A tyrosine on a β-strand, with lysine-bearing loops nearby, marks this site on a TfoX N-terminal domain-containing protein from Planctomycetota. The binder is a nanobody, and both chains are numbered sequentially, without an antibody numbering scheme. All structures and outcomes here are computational predictions, and no effect on binding has been measured by experiment.

Target: MSEATETQTLGRAELDQLAKPRYGSFTLPTGARIVFMSLRRSVLYAIDAGVFDSEGNQVEGRLRERPARILAACLCDSKGARLYRDDEWERVDNLPPDVFEPLWAAVRKHLGFDDKAADDEAADSAKN

Starting nanobody: EVQLVESGGGLVQAGGSLRLSCVASGIDISDDLMAWYRQPPGNERDWVATIIDDGTDYADSVKGRFTVSRDNAKNTLYLQMNSLEPEDTATYYCWDRNNDIWGQGTLVTVSS

Predicted complex (target, then binder):
């Protein structure tokens, strides 16, 4: 009998708790912090809707806008309230690259897009 | 059952110090956005401080005097309050933003 892990079968209430946002932060070299929250799958799906048309072709510009649109949905103040509306993604896209890129990297990891962990499993699956 | 329980409040003279504790049970607060709020008598609940990961933020009125911290091994959030003033008199609440759970509060009274 393994006793190293407490394996639990989750019920509805436990799954509903997992659906609540989780919060993370990123610290700039100046010491200033930026707070962000995790997103539900439905929100990510809505952002990704229309990136490809019904024939599988990329819709012009939507893939390039994706990081800024995700950040607009994630970024919060210290109280966990959103900083930007969904339609304000262009204001986020105006951040200078030496702020935008490290912030995006931190958010990608927080959302479960961590390339190291996801790459290991995706690489194994994709080696066909 | 999930609970947050504050303790450490009491009567203290101006210039004194207190350390508040908030013990969580039924949840692990290690990765949560945790905050302290206070409600002065007859007023609305005001934000005091937030901790997320190792980062902290403070209301301007308490910067330099109050320090929020947590001990993940004890599943406990702390508020160290120094240089207390009568205007710090309030019921202090801890809040877990991720679960949207409040404690019952602990009263701090600062006398002149």

That tyrosine is the target's Y23. Each candidate makes changes to the nanobody and is compared with the working design, the best one so far.

What happens with L33Q, which replaces a CDR1 leucine resting against the target's Y23?

Result: The candidate ranks far worse and cannot be placed reliably on the target. A polar amide is probably a poor substitute for leucine's greasy surface beside an aromatic ring.

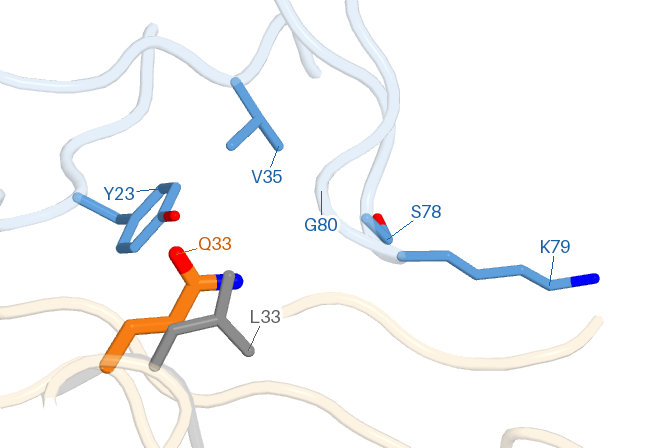
L33Q near target Y23, S78 and K79, with the old side chain gray, the new one orange and target residues blue. Dashes in these pictures mark polar contacts in a single prediction; the discussion ignores those that don't recur across predictions.

How do T50S and D57Y fare in CDR2, where both original residues touch and hydrogen-bond to target S78, and D57 forms a salt bridge with target R33?

Result: The pair scores below the working design, with no dependable binding geometry. Tyrosine gives up the negative charge and serine loses a methyl group, and either could be responsible.

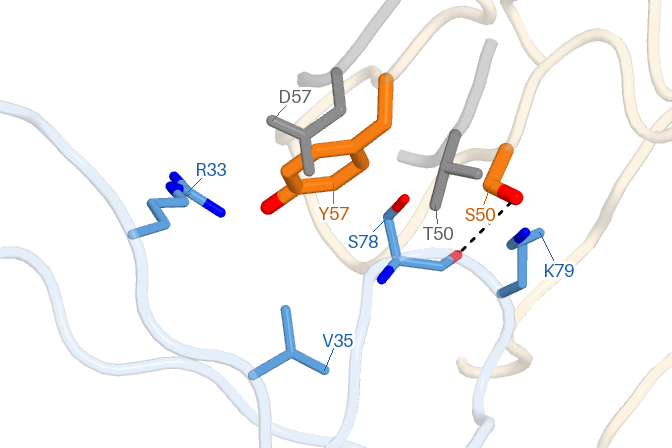
D57Y and T50S with target R33, V35, S78 and K79.

What does G55R do to a CDR2 glycine that only grazes target R33?

Result: It is expected to reduce affinity sharply, and the model settles on no clear complex. A long, positive side chain beside the target's arginine may bring both repulsion and crowding.

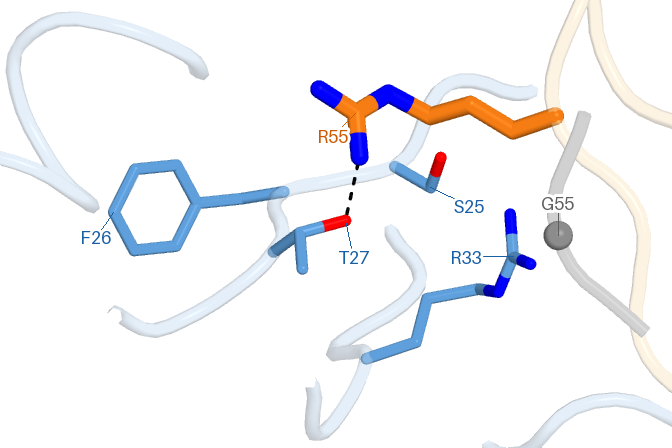
G55R with target S25, F26, T27 and R33.

What follows from N98A, at a CDR3 asparagine lying against target Y23?

Result: This change is expected to enhance affinity and enters the working design. A98 packs on target P21. The binder's D31 now meets target R22 and makes a backbone-to-backbone hydrogen bond with Y23, while the binder's R97 loses its bond to Y23 and rests on target G80. The smaller residue may let the loops settle differently around the tyrosine.

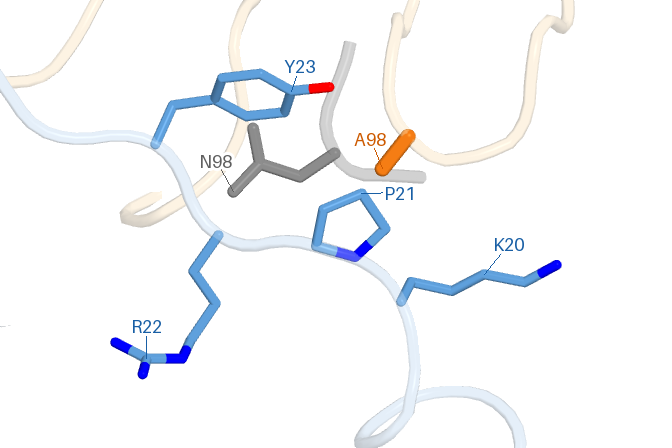
N98A with target K20, P21, R22 and Y23.

What about I27M with N99K, given that CDR1's I27 packs on target Q17 and CDR3's N99 brushes target Q17 and K20?

Result: The candidate ranks worse. M27 holds no steady contact, K99 only skims Q17, and the binder's D31 loses its hold on target R22 and Y23. Lost packing or a new positive charge near K20 could explain it.

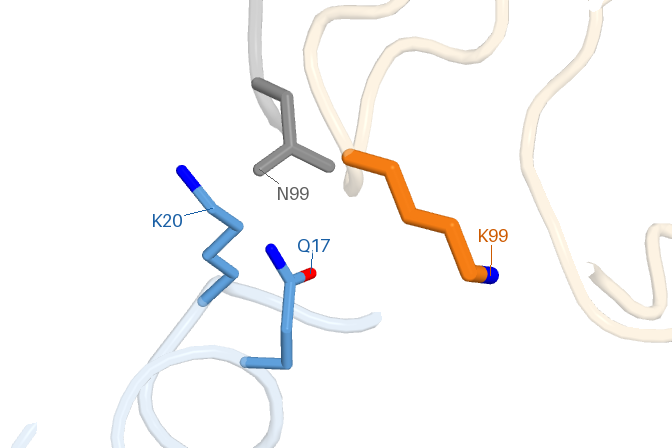
N99K with target Q17 and K20.

How does CDR2 respond to I52A and G55V, when I52 covers target Y23, G24 and V35 and G55 hardly reaches target R33?

Result: The candidate scores above the working design, and both changes are kept. A52 still touches V35, and V55 packs on R33 and V35. The binder's D53 gains packing on target G24 and S25 and a hydrogen bond to S25, though its D57 loses the salt bridge to R33. Moving bulk from 52 to 55 may seat the loop better on these strands, but neither change is tested alone.

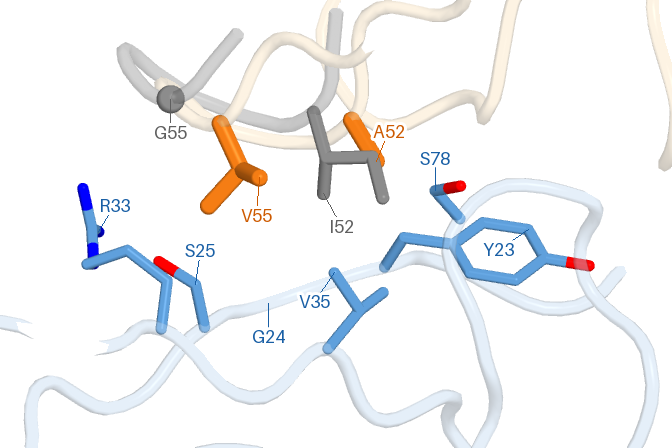
I52A and G55V with target Y23, G24, S25, R33 and V35.

What comes of D31T, D32E and R97K together? In CDR1, D31 packs on target R22 and pairs backbones with Y23, and D32 grazes target P21 and Y23. In CDR3, R97 touches target G80 and bonds to its backbone.

Result: The trio ranks better and is carried forward. T31 preserves the contacts of D31, E32 stays peripheral, and K97 packs on G80 without the hydrogen bond. The binder's T50 and A98 lose their hold on target S78 and P21, respectively. These contacts do not explain the gain.

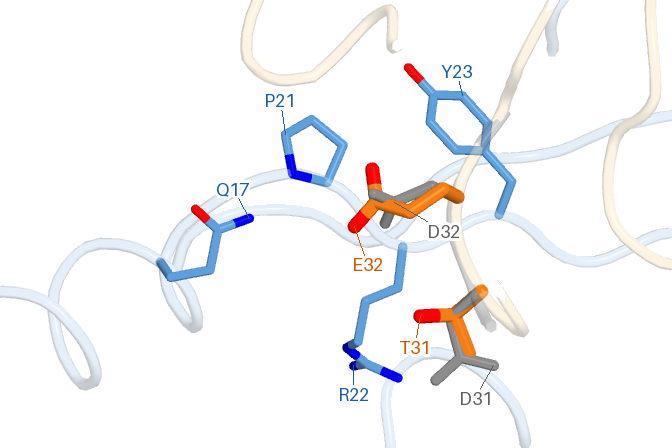
D31T and D32E with target Q17, P21, R22 and Y23.

What is the effect of G26F with A98N, where CDR1's G26 skims target Q17 and A98 now packs on target K20?

Result: Together they are expected to enhance affinity, and both join the working design. F26 has no lasting target contact. N98 packs on K20, bonds to it through its own backbone, and hydrogen-bonds to the backbone of target P21. Asparagine may suit this position now that its surroundings have changed, although F26 could contribute indirectly.

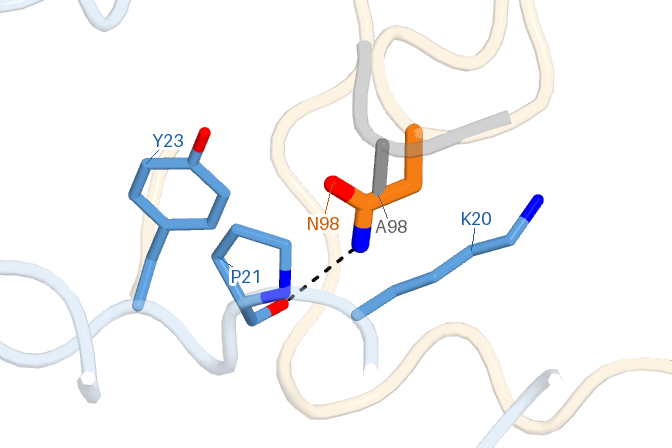
A98N with target K20, P21 and Y23.

How do T31D and V55G fare, with T31 lying along target R22 and Y23 and V55 against target R33 and V35?

Result: The candidate scores far below the working design, and its placement is uncertain. D31 and G55 are both tolerated in the earlier designs that still have I52. With A52 in place, removing the valine may leave too little nonpolar surface over V35, though the change at 31 may also matter.

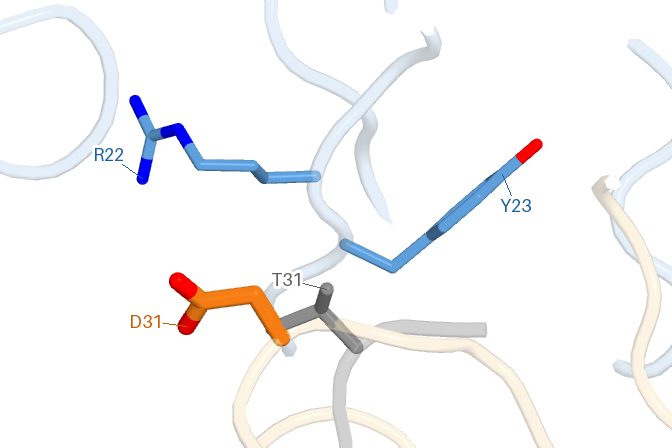
T31D with target R22 and Y23.

What happens with D53N and D57E in CDR2? D53 packs on target G24 and S25 and hydrogen-bonds to both the side chain and backbone of S25, while D57 touches and bonds to target S78.

Result: The pair is expected to reduce affinity. E57 keeps the S78 contacts, but N53 loses the bond to the S25 backbone. Aspartate, with acceptor oxygens on both branches, may fit there better than an amide, though the longer E57 could share the blame.

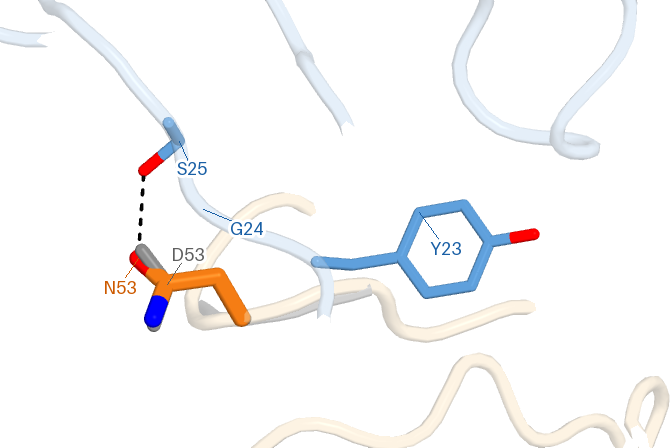
D53N with target Y23, G24 and S25.

And D53A with K97F, replacing that same aspartate and the lysine that rests on target G80?

Result: This candidate ranks worse. A53 retains only packing on target G24, F97 glances off target Y23 and K79, and the binder's D57 stops packing on target S78. Alanine's side chain cannot hydrogen-bond to S25, a plausible cost, and the new ring finds little to replace the G80 contact.

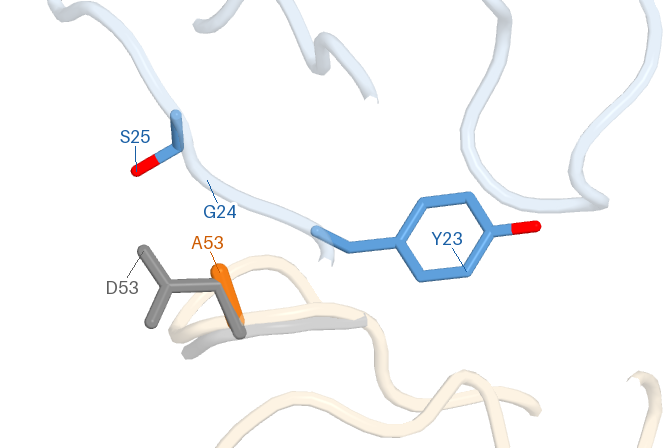
D53A with target Y23, G24 and S25.

What does D54F do, at a CDR2 aspartate that hydrogen-bonds to target S25 and forms a salt bridge with target R33?

Result: A large reduction in affinity is expected. F54 makes only faint contact with either residue. Since this is the sole change, it suggests that the charge and hydrogen bonding are worth much more here than aromatic bulk.

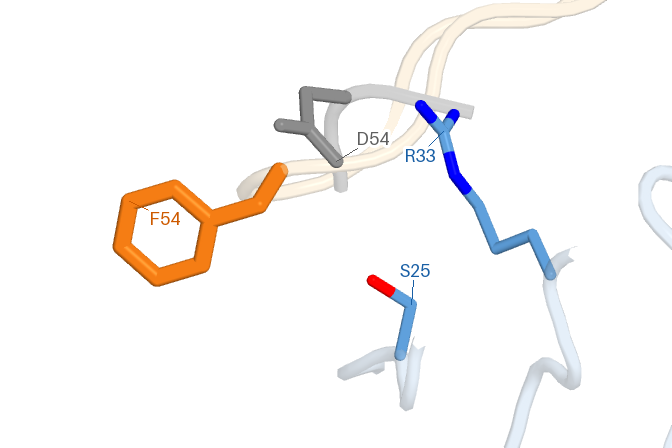
D54F with target S25 and R33.

How does L33M compare, now that the leucine packs on target Y23 and K79?

Result: Methionine scores below leucine. It keeps both contacts and reaches target S78 and G80, but the binder's K97 loses its packing on G80. A longer, more flexible chain may intrude on its neighbor, so touching more of the target need not help.

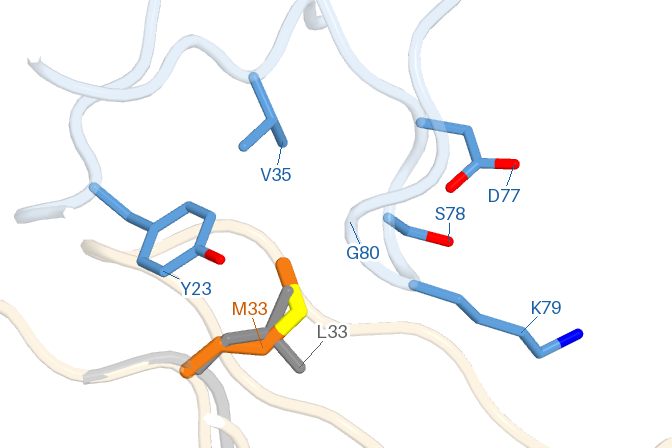
L33M with target Y23, S78, K79 and G80.

What about V55L, at the valine sitting against target R33 and V35?

Result: The change is expected to reduce affinity. L55 adds contact with target S25, and the binder's T50 and A52 engage target S78 and V35, respectively, but its D53 no longer packs on S25. The extra length may nudge the aspartate out of its preferred position.

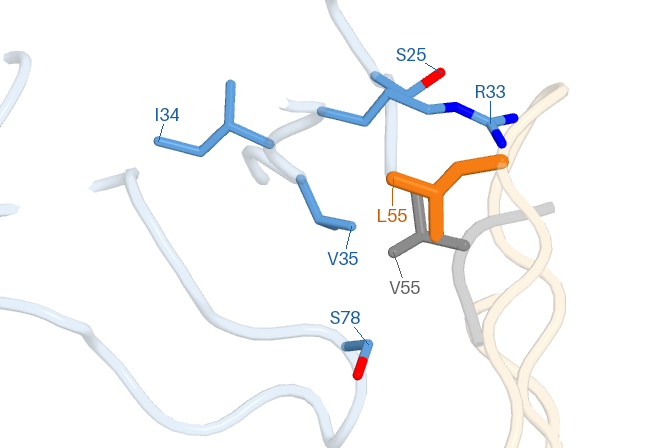
V55L with target S25, R33, V35 and S78.

What follows from I27H and A52V, where I27 packs on target Q17 and A52 only lightly touches target Y23, V35 and S78?

Result: The candidate ranks far worse. H27 scarcely meets Q17, while V52 packs on target Y23, G24 and V35 and the binder's T50 regains S78. However, the binder's D54 loses its salt bridge, D53 loses packing on target S25, and V55 shifts from V35 to S25. Added bulk at 52 may displace CDR2, though H27 may also cost something.

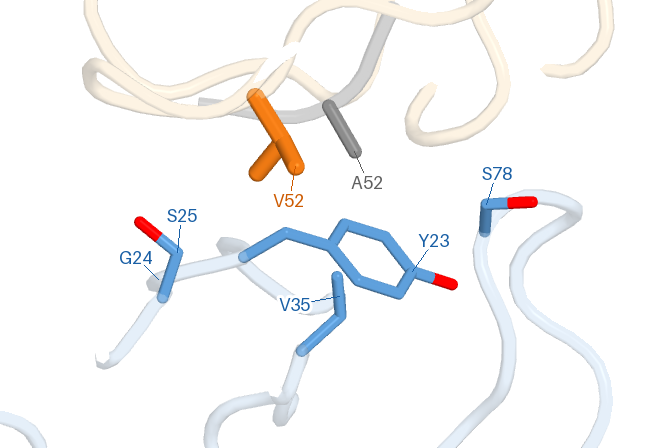
A52V with target Y23, G24, S25, V35 and S78.

How do E32I, T50H and N98V fare? E32 grazes target Q17, P21 and Y23, T50 grazes target S78 and K79, and N98 hydrogen-bonds to target K20 and P21.

Result: They score far below the working design. I32 merely brushes Y23, H50 packs on K79, and V98 touches K20 without the hydrogen bonds. The binder's A52 picks up S78 as D57 loses it, and K97 trades packing on target G80 for a bond to the K79 backbone. The lost hydrogen bonds may matter, but no single change can be blamed.

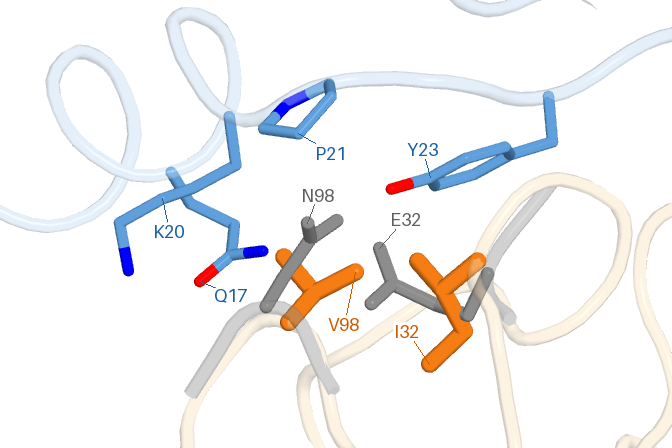
N98V and E32I with target Q17, K20, P21 and Y23.

What happens with L33Y, T50D and D53N, where L33 packs on target Y23 and K79, T50 skims target S78 and K79, and D53 bonds to target S25?

Result: Affinity is expected to fall steeply, and no trustworthy arrangement emerges. Tyrosine may be too large for the leucine's space, and N53 appears in an earlier lower-ranking candidate, but their effects cannot be separated from that of D50.

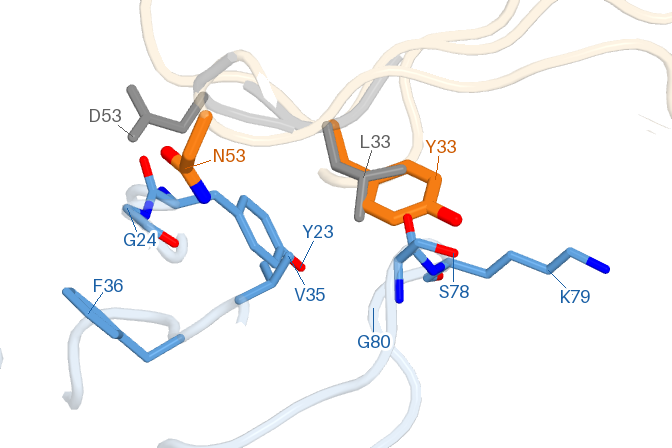
D53N and L33Y overlaid on the working design's pose, with target Y23, G24, S78 and K79.

The best design overall carries G26F, D31T, D32E, I52A, G55V and R97K, with N98 restored. It ranks far better than the start, and its interface is predicted with confidence.

Final nanobody: EVQLVESGGGLVQAGGSLRLSCVASFIDISTELMAWYRQPPGNERDWVATIADDVTDYADSVKGRFTVSRDNAKNTLYLQMNSLEPEDTATYYCWDKNNDIWGQGTLVTVSS

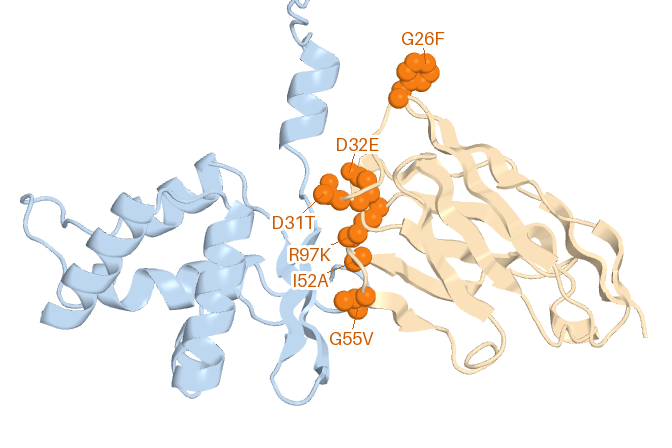
The final complex, with the target pale blue, the binder pale orange and side chains that differ from the start as orange spheres.

What, then, does this target want from a binder? The predictions favor leucine at binder position 33 against target Y23 and K79, with framework W47 also on K79 and T31 pairing backbones with Y23. In CDR2, they favor aspartates at 53 and 54 for target S25 and R33, a small A52 paired with a compact V55 over target V35, and D57 bonding to target S78. At the edges, I27 packs on target Q17, K97 rests on target G80, and asparagines at 98 and 99 hydrogen-bond to the loop bearing target K20, though the case for these rests on combined changes.

The predictions disfavor a polar or longer residue at binder position 33, an aromatic ring in place of D54, and arginine or leucine at 55. Less certainly, they argue against enlarging 52 once V55 is present, or adding packing at the expense of the polar contacts with target S25 and R33.